# Mutating a minibinder against a bacterial DUF4258 domain-containing protein

The target was a bacterial DUF4258 domain-containing protein.

Target sequence: MTFPVLVQSQLDGLVRLTRERWKHIEEKIQKGERRPDITMITQTLKDPEEIRASNHDPEVHLYYRAYGSRWSVVVIKHDPHGSFVLTAYMADRVKQGGLLWRKS

Starting minibinder sequence: MSPEEARRPFVEALKRRLAEEAERLYPDLIAELGVSLEEFVDAVMRFVLIVNGEPSDEPVDWPAAAAYAESYIRSSR

Computed backbone of the complex, before any changes:
Amino acid sequence: MTFPVLVQSQLDGLVRLTRERWKHIEEKIQKGERRPDITMITQTLKDPEEIRASNHDPEVHLYYRAYGSRWSVVVIKHDPHGSFVLTAYMADRVKQGGLLWRKS
Amino acid sequence: MSPEEARRPFVEALKRRLAEEAERLYPDLIAELGVSLEEFVDAVMRFVLIVNGEPSDEPVDWPAAAAYAESYIRSSR
């Protein structure tokens, strides 16, 4: 697999997933945590149900996509070198943030 | 007393714990960034709020927290 993985996001252009970020997510999955894999991360960035700006850092966007009763959440950070995946997790609900975009 | 004021002792204790962990896990990064331990911990605390929506004593995902803190600090310079 070639890193960084580049994903065309719904709202924020190309988003990079680095080897280091994926390695840590993958390790948590291997330990039994429920985390989005690369397929789910890609789908969540390309085709979210909603995107919200963090109340705590406007440079952070949270992409939400429903998977059954849970939400895949991909957190991206904008910086001068472009946007990158900070982390990803499963959540029971959309918790916070100002709505930037919602699928019709 | 506001709910935020009542939560202050918890946040202060959380920051002290984060400082201990950050200094143990990322001393080279903190030195490279040229910031105080307190400034780095404030950035990590911001990451905690981003993920949880509120202060939380759940174990921190330190690789992600450190990546956030580095990006946040460098973007502020």

All structures and outcomes here are computed predictions, and none has been checked by experiment.

## Trial 1: P63D

When P63D was modeled, the complex was stabilized relative to the starting design. The proline, in binder helix 4, had rested against target H24 and made a backbone hydrogen bond to target R21. Aspartate kept both contacts, hydrogen-bonded to H24 and formed salt bridges with target R21 and K28. Nearby, binder D61 gained salt bridges to target K28 and R35. A carboxylate evidently suited this basic patch, and the variant became the reference.

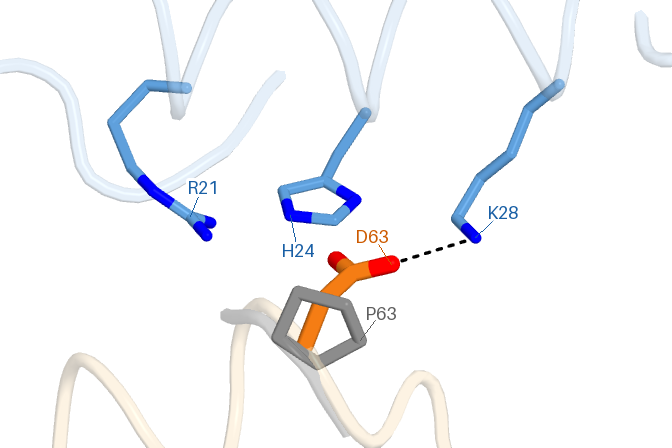
P63D beside target R21, H24 and K28, with the old side chain in gray, the new one in orange and target residues in blue. Here and below, any dashes link polar atoms that lie close in one sampled model; a bond that most other predictions lack is treated as absent in the text.

## Trial 2: N52H

The computed verdict on N52H was essentially unchanged binding. Asparagine at this helix 3 position only grazed target K95, and histidine did no more. With no real contact made or broken, the reference stayed as it was.

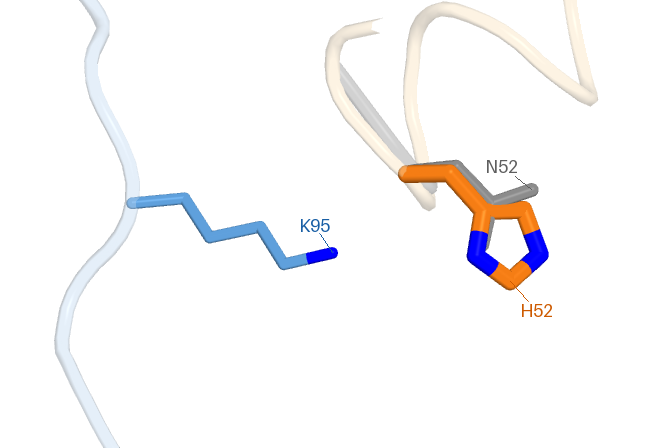
N52H with target K95.

## Trial 3: S75Q

The S75Q variant was predicted to bind about as well as the reference. The serine in helix 4 had hardly reached target K77, D79 and P80. The longer glutamine lay against D79 and P80 and hydrogen-bonded to K77 and the backbone of target H78, while binder S71 also bonded to K77. Exposed polar contacts may gain little over bonds to water, and the mutation was not kept.

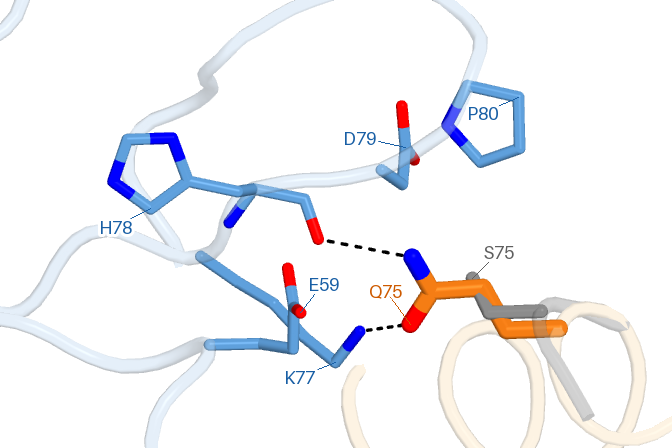
S75Q with target E59, K77, H78, D79 and P80.

## Trial 4: A67V

With A67V, predicted binding improved over the reference. The alanine in helix 4 had only brushed target R21 and L86, whereas valine nestled against both and against target F84. Its two extra methyl groups probably filled a largely hydrophobic gap. Binder S71 gained a hydrogen bond to target K77, although binder F47 lost contact with target T87. The new reference carried P63D and A67V.

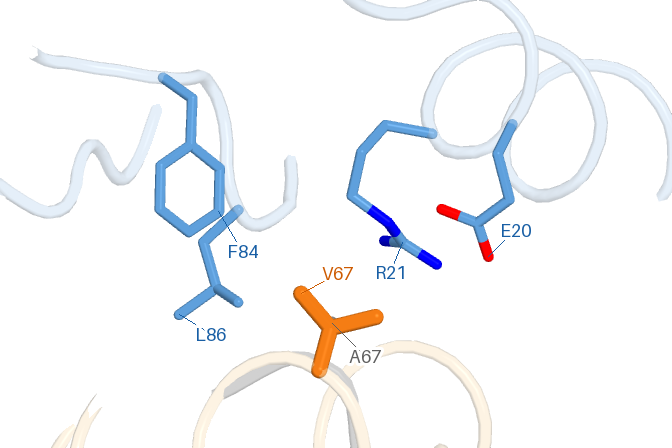
A67V among target E20, R21, F84 and L86.

## Trial 5: G53A

Following G53A, modeled binding was little altered. The loop glycine had skimmed target H56 and Q96, and alanine leaned on Q96. One methyl group against a polar side chain presumably buried too little to matter, so glycine stayed.

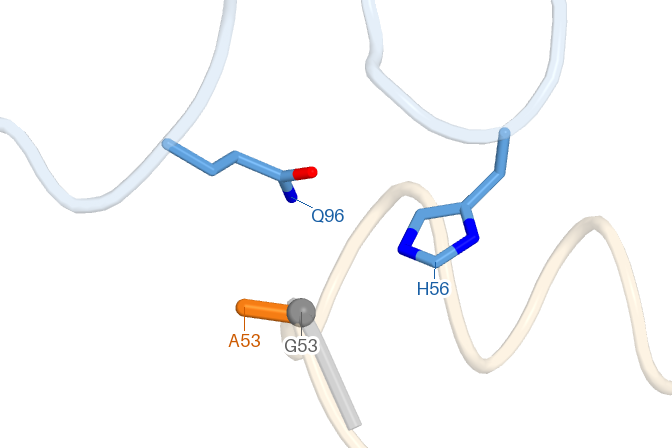
G53A with target H56 and Q96.

## Trial 6: Y68H

With Y68H in the binder, the complex was expected to form less readily. The tyrosine in helix 4 had hydrogen-bonded to target D57 and lain against D57, K77 and L86. Histidine preserved the hydrogen bond and the contacts with K77 and L86, but no longer lay against D57. Binder S71 lost its bond to K77, while binder F47 regained target T87. The larger ring seemed to matter beyond its hydrogen bond, and tyrosine was retained.

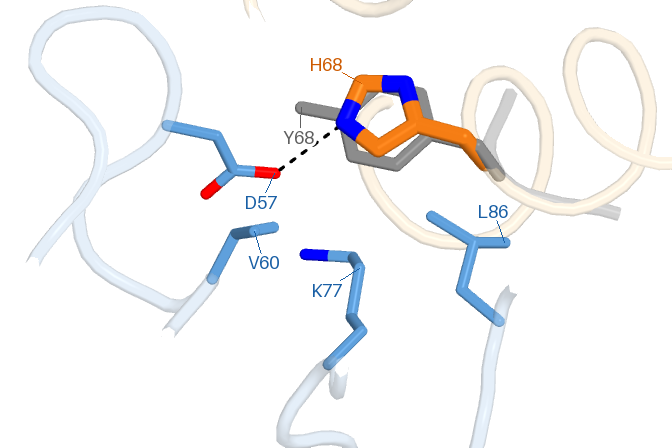
Y68H with target D57, V60, K77 and L86.

## Trial 7: F47W

When F47W was modeled, the complex was strongly destabilized, and the mutation was dropped. The phenylalanine in helix 3 had sat on target L86, and tryptophan spread over target V75, L86 and T87. Binder I50 picked up target S54, but binder D63 lost its salt bridge to target K28. Despite its wider reach, the indole may have been too bulky to let the rest of the binder seat properly.

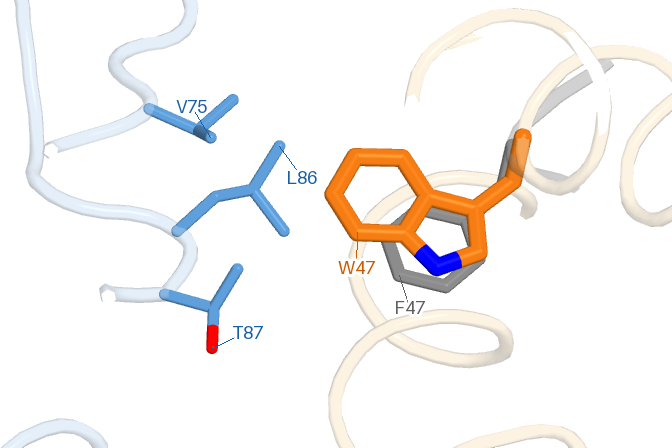
F47W with target V75, L86 and T87.

## Trial 8: F47H

The predicted verdict on F47H was reduced binding. The smaller, more polar ring all but lost phenylalanine's contact with target L86. Binder D63 gave up its salt bridges to target R21 and K28 and came close to the like-charged target E27, and binder S71 lost its bond to target K77. Taken with the tryptophan result, this suggested a site fitted to a nonpolar ring of phenylalanine's size, so F47 stayed.

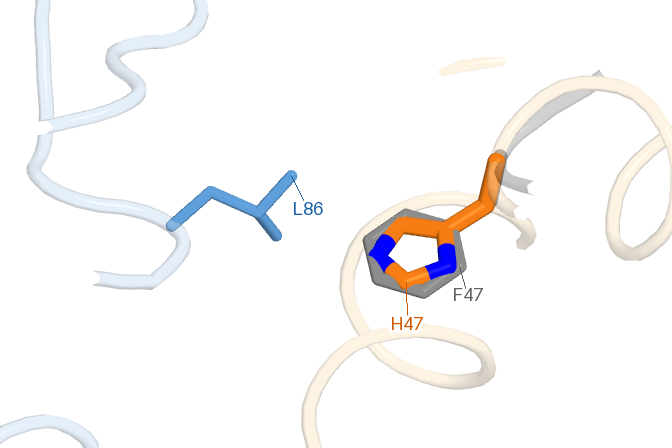
F47H with target L86.

## Trial 9: D61N

The D61N variant was computed to bind far worse than the reference. The loop aspartate had rested against target K28 and formed salt bridges with K28 and R35. Asparagine replaced all this with a hydrogen bond to target T87, and the bond from binder S71 to target K77 disappeared. Because the two side chains are nearly the same shape, the lost charge was the likely cause. Aspartate was kept.

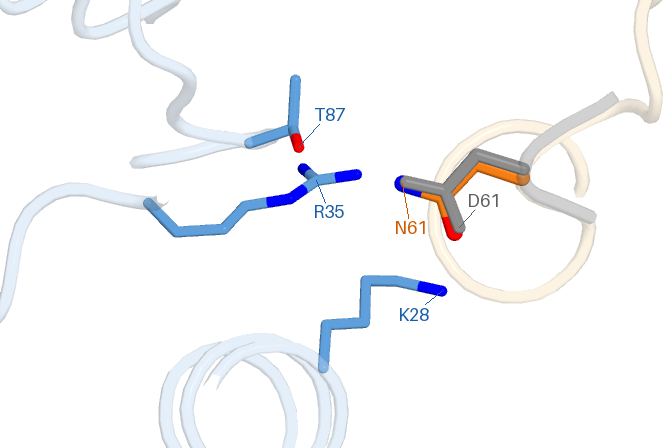
D61N with target K28, R35 and T87.

## Trial 10: A64K and S75D

With A64K and S75D together, predicted binding deteriorated sharply, and neither was adopted. Both sites lay in helix 4, where A64 had lightly touched target R21, L86 and T87, and S75 had grazed target K77, D79 and P80. The variant could not be placed reliably on the target, so its contacts were unknown. Lysine near R21 or aspartate near D79 might have been repelled, but the two effects could not be separated.

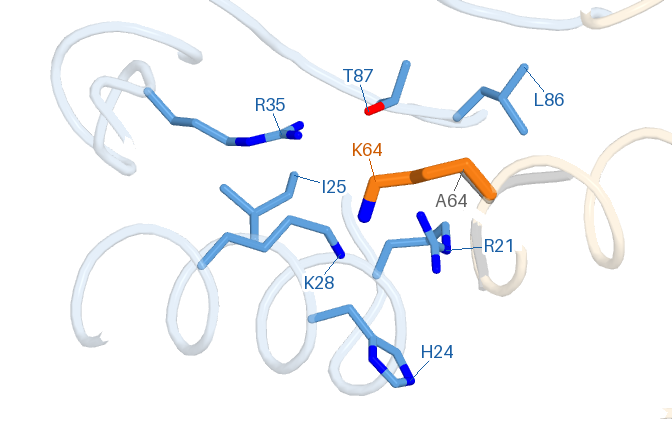
A64K, with the variant laid onto the earlier design's pose, among target R21, H24, I25, K28, R35, L86 and T87.

## Trial 11: I50Y

Following I50Y, modeled binding was greatly reduced. The isoleucine in helix 3 had made a simple hydrophobic contact with target V60. Tyrosine instead lay against target S54, N55, H56 and L62, with hydrogen bonds involving its own backbone and target K95, and the backbone of target Q96. Meanwhile binder V51 left target Y89, and binder D61 lost both salt bridges. The large ring apparently found room at the expense of more valuable contacts, and isoleucine remained.

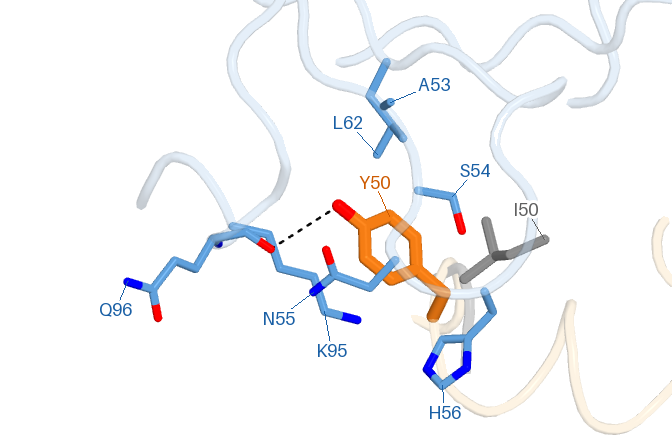
I50Y with target A53, S54, N55, H56, L62, K95 and Q96.

## Trial 12: P9R and N52H

Given both P9R and N52H, the binder was expected to form its complex more readily. Neither proline nor arginine at position 9, in helix 1, made lasting contact with the target, and residue 52 only brushed target Q96 before and after. Binder F47 regained target T87, while binder D61 lost its salt bridge to target K28 and approached the like-charged target E33.

These contacts did not explain the gain. N52H alone had been neutral in an earlier reference, which hinted at P9R, perhaps acting through the binder's own fold, but P9R was never tried alone. Both mutations entered the reference.

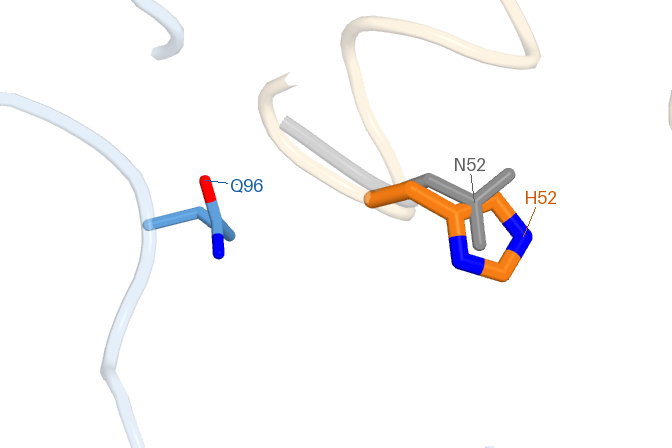
N52H with target Q96.

## Trial 13: I50V and D61E

When I50V and D61E were modeled together, the stability of the complex was about the same. Valine kept the contact with target V60 and added a backbone hydrogen bond to target Q96. Glutamate kept the salt bridge to target R35, restored the one to K28, hydrogen-bonded to T87 and avoided E33. Binder V51 and G53 gained backbone hydrogen bonds, but binder R46 stopped lying against target H56 and binder F47 left T87. These conservative mutations seemed tolerated as a pair, though their effects could have canceled. Neither was kept.

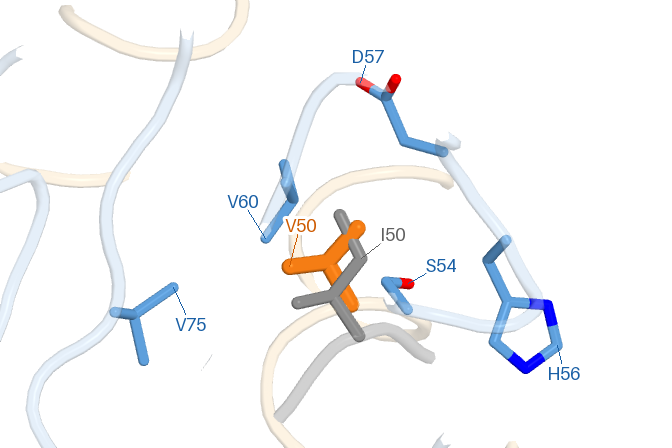
I50V with target S54, H56, D57, V60 and V75.

## Trial 14: D63H

For D63H, the computed verdict was weaker binding. Histidine still rested on target H24 but lost aspartate's salt bridges to target R21 and K28. Binder D61 also lost its bridge to target R35, and new hydrogen bonds from binder V51 and D61 did not appear to compensate. Aspartate had now outperformed both proline and histidine, pointing to its charge, and it stayed.

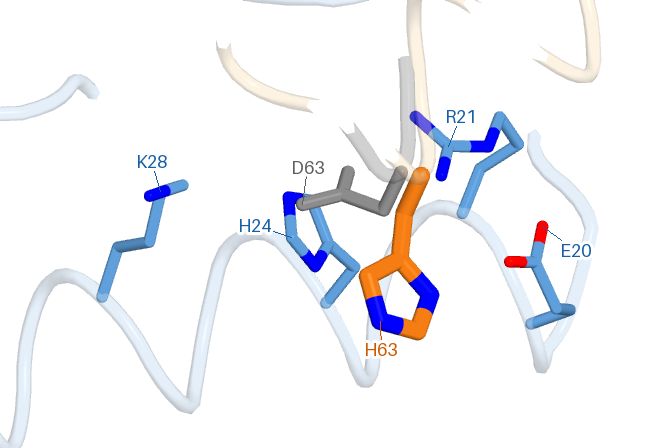
D63H with target E20, R21, H24 and K28.

## Trial 15: D61Q

The D61Q variant was predicted to bind much more weakly and was discarded. Glutamine hydrogen-bonded to target R35 and T87 and escaped the repulsion from target E33, but gave up the R35 salt bridge and the contact with target K28. Both amides had now fared badly here, whereas glutamate had been tolerated alongside I50V. Negative charge appeared to matter more than length.

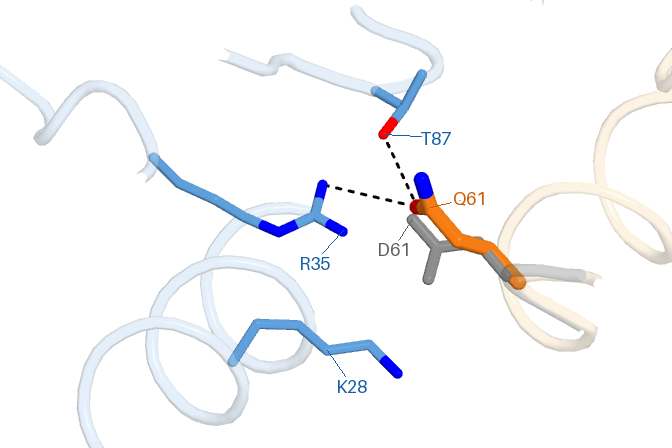
D61Q with target K28, R35 and T87.

## Trial 16: V51A

With V51A, modeled binding fell far below that of the reference. The valine in helix 3 had sat against target Y89, but alanine lost that contact and only grazed target Q96. Binder R46, F47 and D61 also drew away from target H56, T87 and K28, respectively, although binder D63 gained a hydrogen bond to target H24. Valine's contact with the aromatic ring probably steadied the wider interface, and it was retained.

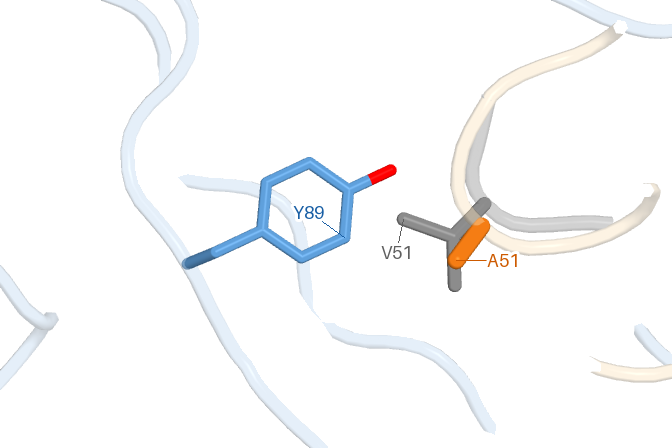
V51A with target Y89.

## Trial 17: I50Q

Following I50Q, predicted binding dropped steeply, so isoleucine stayed. Glutamine still reached target V60 and also touched target S54 and H56, but made no hydrogen bond. Binder Y68 gained contact with V60, while binder R46 no longer lay against H56 and binder S71 lost its bond to target K77. Enclosing an unsatisfied amide was probably costly. With the tyrosine and valine variants, this suggested a preference for a compact aliphatic side chain.

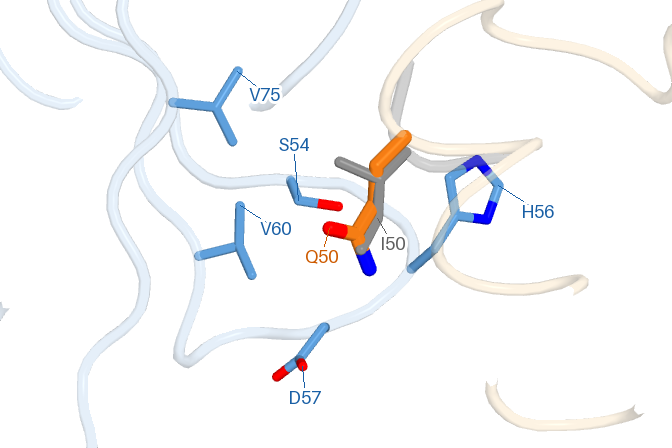
I50Q with target S54, H56, D57, V60 and V75.

## Trial 18: R46H and I50V

With R46H and I50V combined, the complex was expected to form far less readily. Histidine at position 46, in helix 3, kept arginine's hydrogen bond to the backbone of target H56 but no longer lay against that residue. Valine retained target V60, added H56 and D57, and made backbone hydrogen bonds to target S54 and Q96. Binder V51 gained contacts too, but binder F47 left target T87 and binder D61 lost its salt bridge to target R35. The earlier tolerance of I50V cast suspicion on R46H, although D61E might have masked a cost then. Neither mutation was kept.

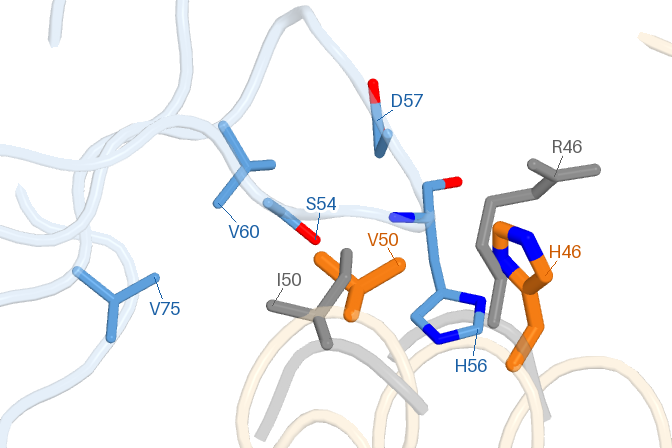
R46H and I50V with target S54, H56, D57, V60 and V75.

## The final design

The best design was the reference from trial 12, carrying P9R, N52H, P63D and A67V. It was predicted to bind far better than the starting design, with a confidently modeled interface.

Final sequence: MSPEEARRRFVEALKRRLAEEAERLYPDLIAELGVSLEEFVDAVMRFVLIVHGEPSDEPVDWDAAAVYAESYIRSSR

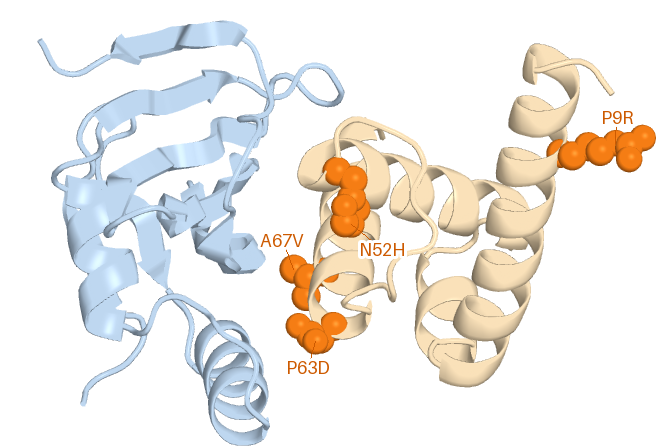
The whole final complex, with the target in pale blue, the binder in pale orange and side chains that differ from the start as orange spheres.

## What the target wanted from a binder

The predictions favored carboxylates at binder positions 61 and 63, facing the target's basic R21, K28 and R35. They also favored closely fitted hydrophobic side chains: F47 on target L86 and T87, isoleucine or possibly valine at 50 on target V60, V51 on target Y89, and V67 against target R21, F84 and L86. Binder Y68 was preferred over histidine beside target D57, K77 and L86. Binder R46 and L49 at target H56, and binder S71 at target K77 and D79, completed the interface, though none was mutated alone.

The models argued against removing either negative charge, placing bulkier or more polar residues at 47 or 50, and trimming 51 to alanine. The A64K and S75D pair and the R46H and I50V pair were also disfavored. Extra contacts at 53 and 75 brought no clear predicted gain, so matching charge and size appeared to count for more than touching more of the target.